# A minibinder against a chytrid hemerythrin-like protein

The starting design is a 90-residue minibinder that lays two helices against a mostly helical target, a hemerythrin-like domain-containing protein from Chytridiomycetes. All structures and binding changes here are computational predictions, not experimental observations.

Target sequence: MDPYTNWSATLKSFHDHFRRDLCRLIQEAESLKRKSPKPLLRSTAQYLSYLHTHHTIEDRRIFPFLARKMDVSGFAKDHKQLEKIMEKIEQTCEEEKRKGERCQEEETFDVEGFTKLLKELRDLVFPHMRLEEDLTAPEKMKSLFSPEEMRLMLS

Starting binder: SKKEMLELLDKIEKMAFAALMRKFREGPERIEEIVEDLPGEDDEEKEKLAEMLGPMLHKMTMKIAQKALKVIDKMRKMIEEEFGDDDDDD

The predicted pose of the binder on its target:
Amino acid sequence: MDPYTNWSATLKSFHDHFRRDLCRLIQEAESLKRKSPKPLLRSTAQYLSYLHTHHTIEDRRIFPFLARKMDVSGFAKDHKQLEKIMEKIEQTCEEEKRKGERCQEEETFDVEGFTKLLKELRDLVFPHMRLEEDLTAPEKMKSLFSPEEMRLMLS
Amino acid sequence: SKKEMLELLDKIEKMAFAALMRKFREGPERIEEIVEDLPGEDDEEKEKLAEMLGPMLHKMTMKIAQKALKVIDKMRKMIEEEFGDDDDDD
Repeated sequence: MDPYTNWSATLKSFHDHFRRDLCRLIQEAESLKRKSPKPLLRSTAQYLSYLHTHHTIEDRRIFPFLARKMDVSGFAKDHKQLEKIMEKIEQTCEEEKRKGERCQEEETFDVEGFTKLLKELRDLVFPHMRLEEDLTAPEKMKSLFSPEEMRLMLS
Repeated sequence: SKKEMLELLDKIEKMAFAALMRKFREGPERIEEIVEDLPGEDDEEKEKLAEMLGPMLHKMTMKIAQKALKVIDKMRKMIEEEFGDDDDDD
């Protein structure tokens, strides 16, 4: 088993799921019409919670390993930029949940505004994920780390 | 001492992340094995099932990771509250 290819495939697998799920959330928002937004909001909050967790694993484990041989400050800066839009979306989900708990149902959900925020997240996180994949591609990692170092990080 | 407890927690965190990374690497391979072992299913049904199981495994993995991080962060906070905020000048 090639540790460089294994690393690249693992990272891409995580990112493929996050990309697919965000696309699904955007499609759900675009087709919401008059359906209740509650399932969309719940799914979005869960997605963001998991994306935060993924970024935390990268910040605490992956980036410190990479930093031994490459500049990862751009990745960390991207995570901080992404956190801003993620917090805005999370706040929207929480506000709409509180409206439901207070039975203020005459107020309509701004689905177009919410969709725009999801697309803003997409436009920031997809290039970020692609950059991580490109800069840690197998040939790049082979030039920086020995197979033994890669196995220690992956183990 | 506070320093010894934080060093132990850091080792536990590293071990937890390594175990999580191992589980994540093995997940797609396990799905393929499970699906291939299903009797009587044609290739199209197996592929469809694998496409459904992949997202479920991903969500389970992220949920486990999230719980582990929350426990570790809670333990770190408890150690810092018991021993105070700062030992950096030692």

On binder helix 1, Phe17, Met21, Phe24 and Arg25 rest against the target. On helix 2, His58 and Met62 share an aromatic patch around target Phe14 and Phe18, while Gln66 and Leu69 meet target Ser49 and Thr56, respectively. Binder Glu13 and Asp73 both form salt bridges with target Arg60.

Each variant is made from, and compared with, the best design so far, called the parent. Substitutions always refer to the binder.

## Light contacts along the binder helices

The interface after Ala65→Phe is plausibly less stable. The alanine, on helix 2, only grazes target Thr53 and Ile57, and the phenylalanine cannot be placed reliably. The ring may lack room, but that remains a guess.

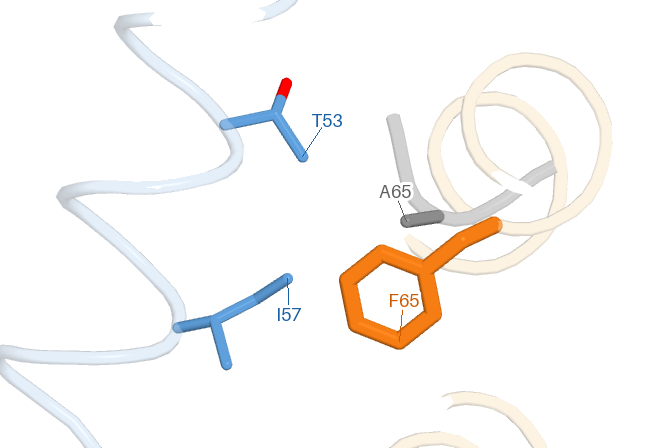
Ala65→Phe beside target Thr53 and Ile57, with the old side chain in gray, the new one in orange and target residues in blue. These views use one predicted model apiece and draw its polar contacts as dashes; only those that persist from model to model count as bonds in the text.

One would expect Pro28→Ile to bind more tightly, and it becomes the parent. The helix 1 proline brushes target Ser13, and isoleucine also reaches target His17. Farther away, binder Asp10 and Glu13 gain salt bridges to target Arg61. Proline lacks a backbone hydrogen-bond donor, so replacing it may let the helix settle differently.

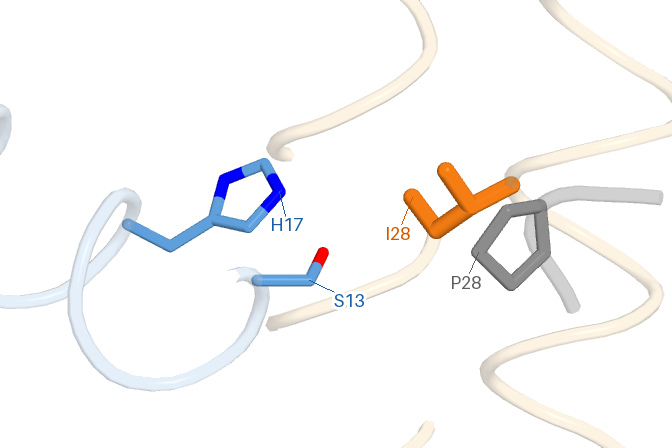
Pro28→Ile near target Ser13 and His17.

After Ile28→Leu, predicted affinity is about level with the parent's, so isoleucine stays. Leucine keeps the faint touch on target Ser13 but not His17, while binder Phe24 gains packing on target Thr10. Either aliphatic shape seems to serve.

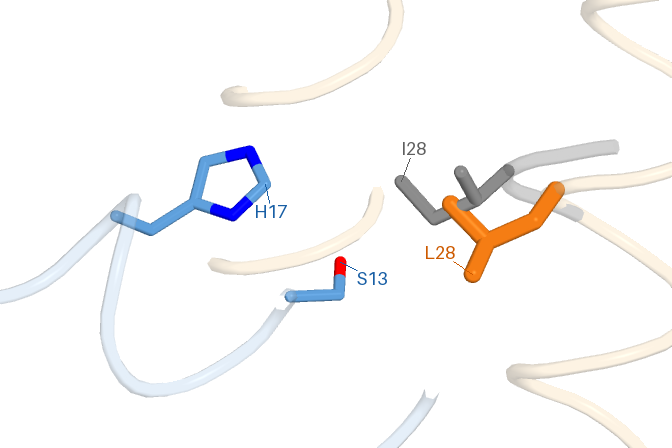
Ile28→Leu near target Ser13 and His17.

Consider Glu29→Trp: modelled affinity hardly moves, and the parent stands. The helix 1 glutamate skims target Met1, whereas tryptophan finds no lasting partner. Binder Lys63 gains packing on target Tyr50, and binder Gln66 loses its hydrogen bond to the target Ser49 backbone and its packing on Thr53.

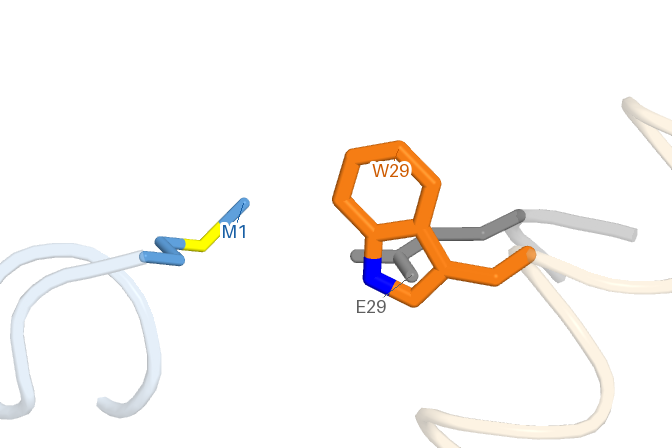
Glu29→Trp near target Met1.

## Around target Arg61 and the rim

With Lys14→Glu, the interface is plausibly less stable. The helix 1 lysine lightly touches target Arg61 and Leu152. Glutamate packs on Arg61 but forms no salt bridge, and binder Lys63 and Gln66 shift as in the previous variant. These contacts leave the loss unexplained.

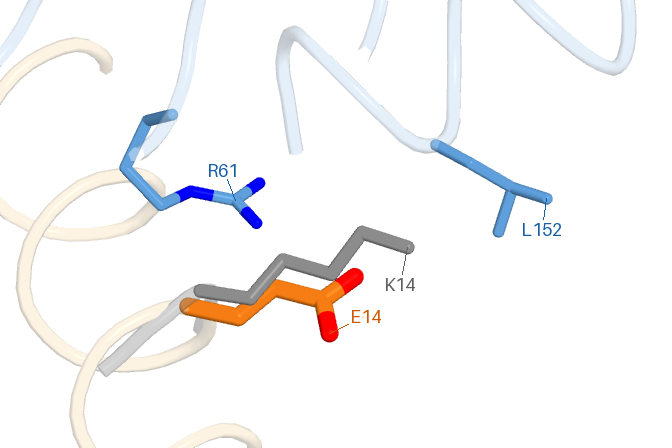
Lys14→Glu beside target Arg61 and Leu152.

One would expect Ala18→Tyr/Phe24→Met, both on helix 1, to bind more weakly. Ala18 sits against the target's terminal Leu154 and Ser155, while tyrosine lies on target Arg61 and Met153 instead. Met24 keeps the phenylalanine's contact with target Phe14 but loses Ser13. Either the added bulk or the lost ring could be responsible.

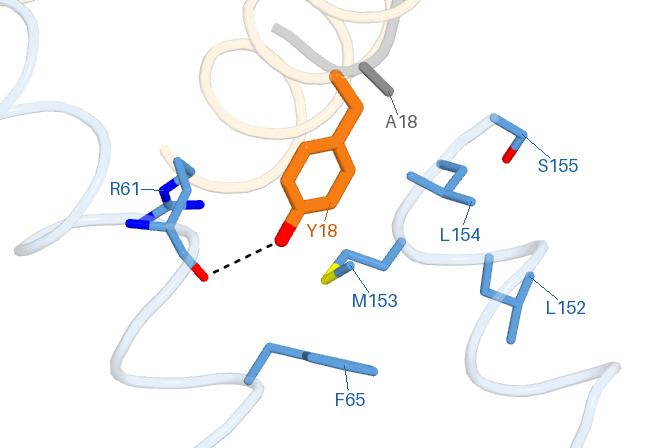
Ala18→Tyr among target Arg61, Met153, Leu154 and Ser155.

After Asp10→Ser/Ile72→Val, the binder shows a predicted loss in affinity. Serine gives up the aspartate's salt bridge from helix 1 to target Arg61, while neither residue at position 72, on helix 2, holds a target contact. Binder Gln66 again loses contacts. The missing charge is the likelier cause, though it is not tested alone.

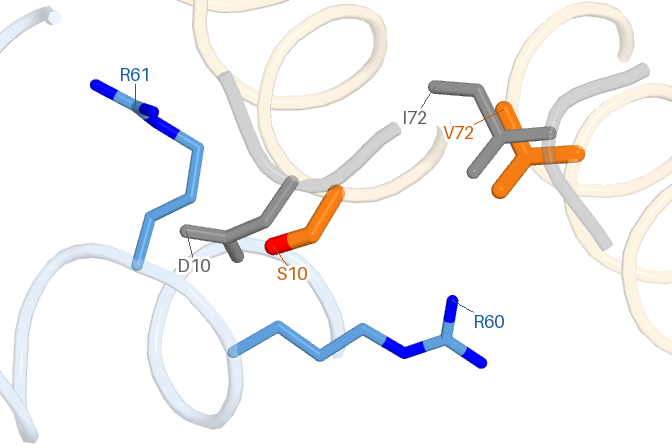
Asp10→Ser/Ile72→Val, with target Arg60 and Arg61.

Consider Ala16→Glu/Glu51→Asn: computed affinity rises, and both substitutions enter the parent. Position 16, on helix 1, has no steady target contact before or after. On helix 2, Asn51 just reaches target Arg20, where the glutamate had no stable partner. The contacts explain little, and neither substitution can take the credit. The Lys63 and Gln66 shift in the binder recurs too, so it has now accompanied neutral, worse and better outcomes.

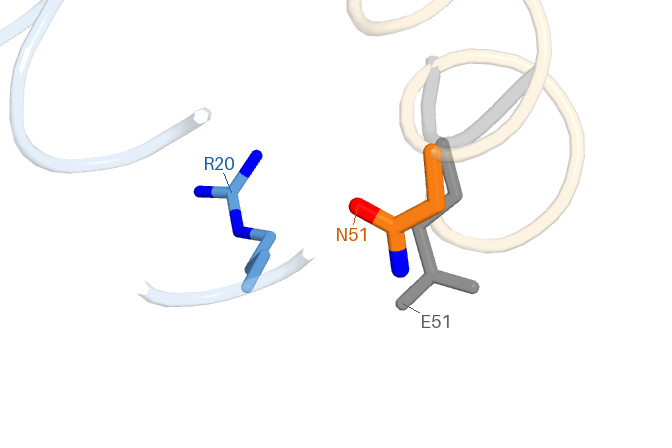
Glu51→Asn near target Arg20.

## Helix 1 against the target's first helix and arginine pair

The interface after Arg25→Gln is plausibly less stable. Arginine hydrogen-bonds to target Asn6 and packs on Ala9 and Thr10. Glutamine hydrogen-bonds to both Asn6 and Thr10 but leaves Ala9. In this parent, the added hydrogen bond apparently does not make up for arginine's reach or charge.

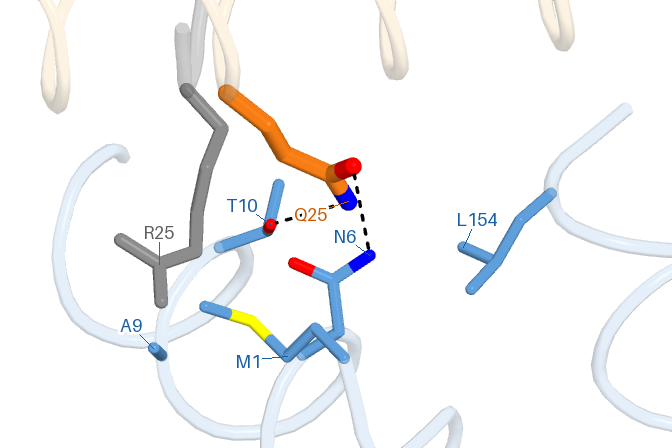
Arg25→Gln beside target Asn6, Ala9 and Thr10.

One would expect Glu13→Tyr to bind far more weakly. Glutamate forms salt bridges with target Arg60 and Arg61, whereas tyrosine merely packs on Arg60. Binder Asp10 also loses its bridge to Arg61. A neutral ring seems a poor replacement for a carboxylate beside neighbouring positive charges.

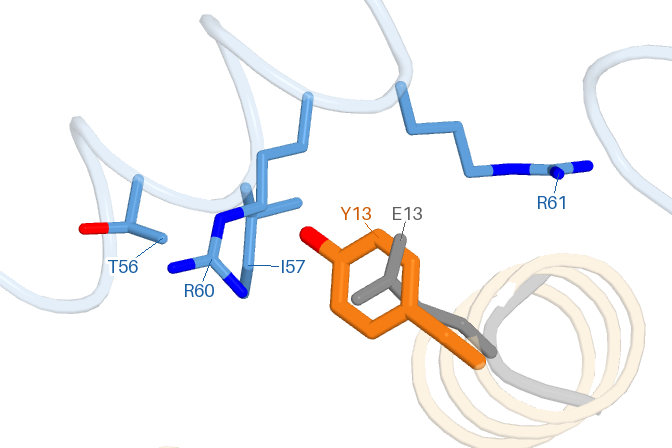
Glu13→Tyr beside target Arg60 and Arg61.

After Phe17→Val, the binder shows a predicted gain in affinity, and this becomes the parent. Both side chains pack on target Ile57 and Arg61. Binder Leu69 now reaches target Ile57 too, while binder Arg25 leaves target Thr10. The smaller hydrophobe may let helix 2 sit closer without sacrificing its own contacts.

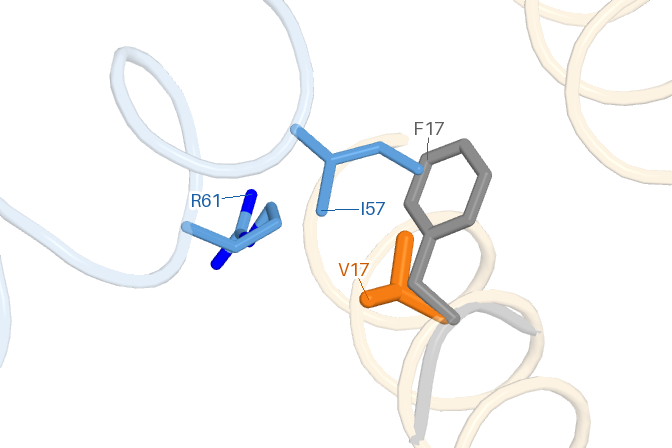
Phe17→Val against target Ile57 and Arg61.

Consider Arg25→Tyr/Pro55→Lys: modelled affinity falls sharply. Tyrosine trades the hydrogen bond to target Asn6 for packing on Ala9 and Thr10. On helix 2, the proline rests on target His17, but lysine loses that contact and brings a positive charge near target Arg24. Repulsion is a reasonable suspect, although either substitution may contribute.

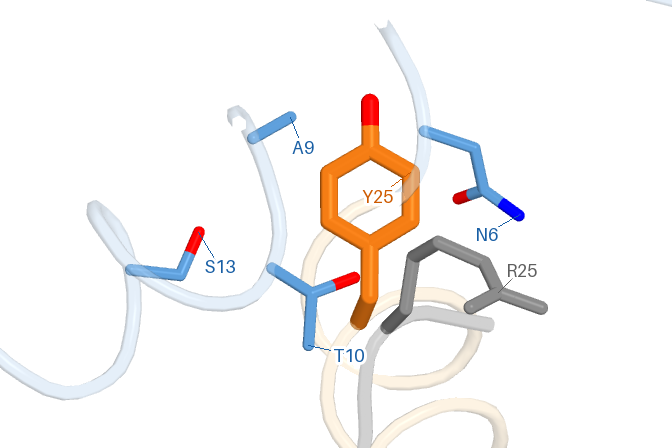
Arg25→Tyr near target Asn6, Ala9, Thr10 and Ser13.

## The surface around target Thr53 and Ile57, and outlying positions

With Gln66→Gly, the interface is plausibly less stable. In this parent, the glutamine hydrogen-bonds to target Ser49 and Thr53 and packs on Tyr50. Glycine only grazes Thr53, and binder Leu69 slips off target Ile57. Besides removing a polar side chain, glycine may loosen helix 2.

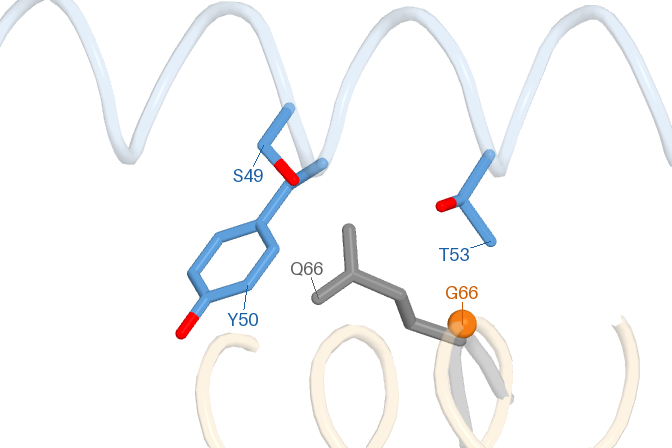
Gln66→Gly facing target Ser49, Tyr50 and Thr53.

One would expect Lys14→Met/Met21→Phe, both on helix 1, to bind more weakly. Met14 retains only a light touch on target Arg61. Met21 packs on target Ile62, and phenylalanine extends this to Trp7, Thr10, Phe14 and Ile57, while binder Leu69 loses Ile57. Broader contact need not mean better fit: the ring may wedge the helices away, or the missing lysine may matter.

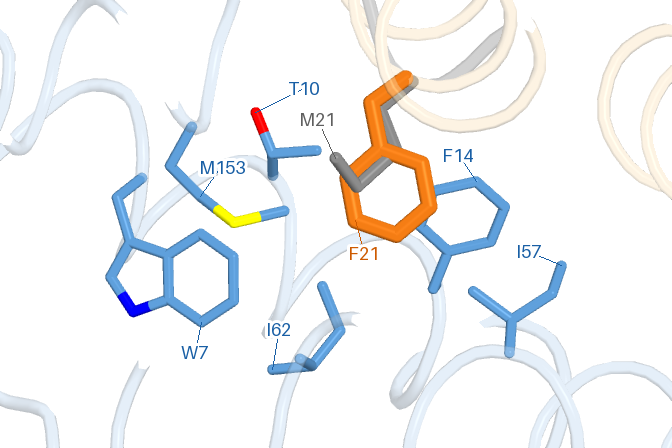
Met21→Phe among target Trp7, Thr10, Phe14, Ile57 and Ile62.

After Leu69→Val, the binder shows a large predicted loss in affinity. Leucine packs on target Thr56 and Ile57, whereas valine only skims these and target Thr53 and Arg60. Valine probably falls short of the surface, and its branching next to the backbone suits a helix less well.

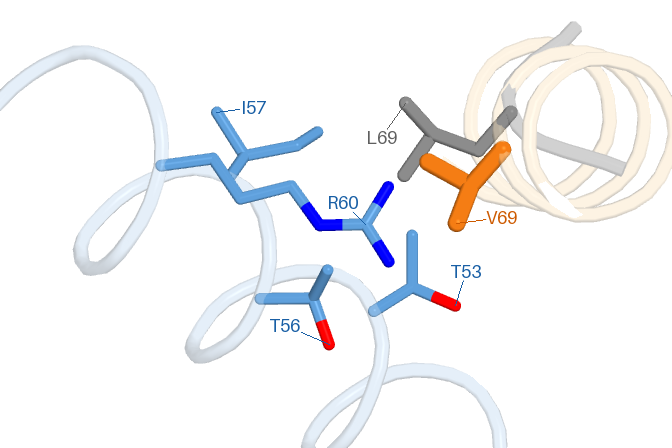
Leu69→Val near target Thr53, Thr56, Ile57 and Arg60.

Consider Arg25→Gln/Glu47→Gln: computed affinity is essentially unchanged, and the parent is kept. Gln25 exchanges the hydrogen bond to target Asn6 for one to Ser13 and packs on Ala9 and Thr10. Position 47, on helix 2, has no steady target contact either way. Arg25→Gln alone was unfavorable earlier, so the changed parent or the second substitution may account for the difference.

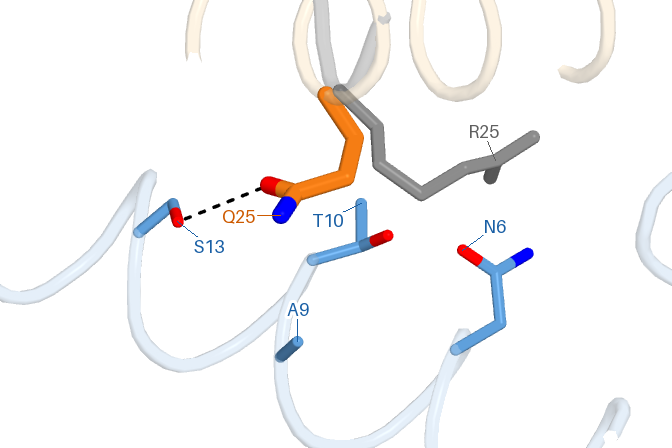
Arg25→Gln near target Asn6, Ala9, Thr10 and Ser13.

The interface after Ala18→Thr/Leu69→Gln is plausibly much less stable. Threonine keeps the alanine's packing on target Ser155, adds Leu154 and hydrogen-bonds to the Met153 backbone. Gln69 holds target Thr56 but loses Ile57. Given the valine result, suspicion falls on losing leucine's nonpolar packing, though threonine cannot be cleared.

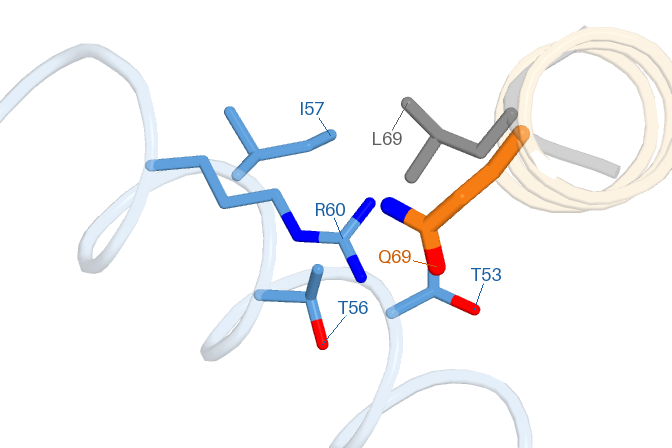
Leu69→Gln near target Thr53, Thr56, Ile57 and Arg60.

One would expect Leu38→Ile to bind about as tightly as the parent, which is retained. Neither side chain at this loop position makes steady contact with the target. Binder Lys59 gains packing on target Tyr50, to no evident effect.

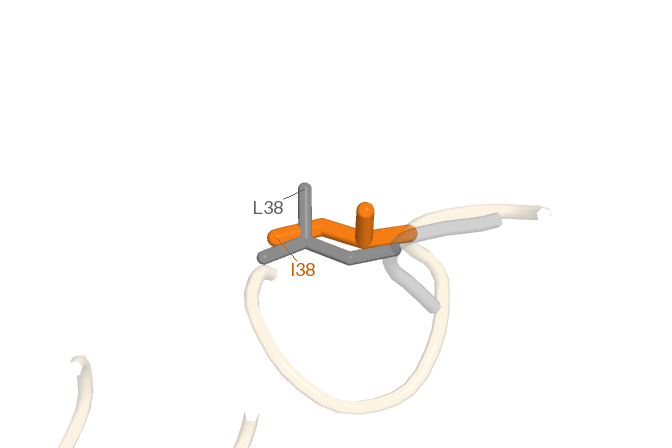
Leu38→Ile, with no target residue close enough to be drawn.

## The whole interface

The best design carries Ala16→Glu/Phe17→Val/Pro28→Ile/Glu51→Asn. It is predicted to bind far better than the starting design, and its interface is modelled with confidence.

Final binder: SKKEMLELLDKIEKMEVAALMRKFREGIERIEEIVEDLPGEDDEEKEKLANMLGPMLHKMTMKIAQKALKVIDKMRKMIEEEFGDDDDDD

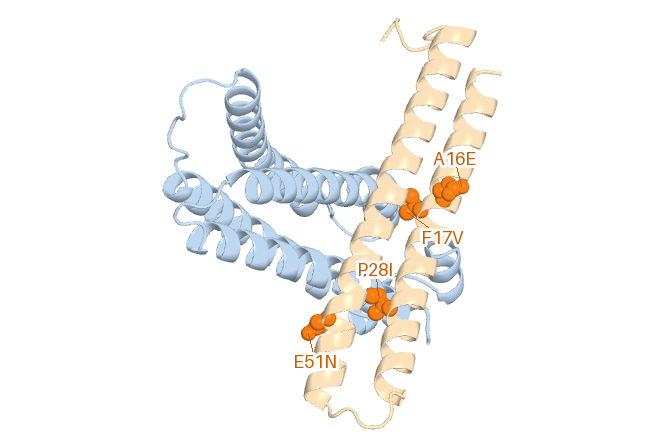
The final complex, with the target in pale blue, the binder in pale orange and side chains that differ from the start as orange spheres.

The predictions favor acidic side chains facing target Arg60 and Arg61, most clearly binder Glu13 and probably Asp10. Binder Asp73 also pairs with Arg60, although binder Arg76 leaves a like charge nearby. Around target Ile57, the favored arrangement is a compact valine at binder position 17 and the longer leucine at 69. Binder Gln66 suits the hydroxyls of target Ser49 and Thr53, position 28 takes isoleucine or leucine, and position 25 leans toward arginine, depending on context. Binder His58 and Met62 cover the target's aromatic patch in both the starting and final designs, but are never varied.

The predictions disfavor tyrosine at binder position 13, glutamate at 14, phenylalanine at 65, glycine at 66 and valine at 69. With less certainty, because they come from paired substitutions, they also argue against aromatic rings at 18 and 21, a polar residue at 69, and a positive charge at 55 near target Arg24.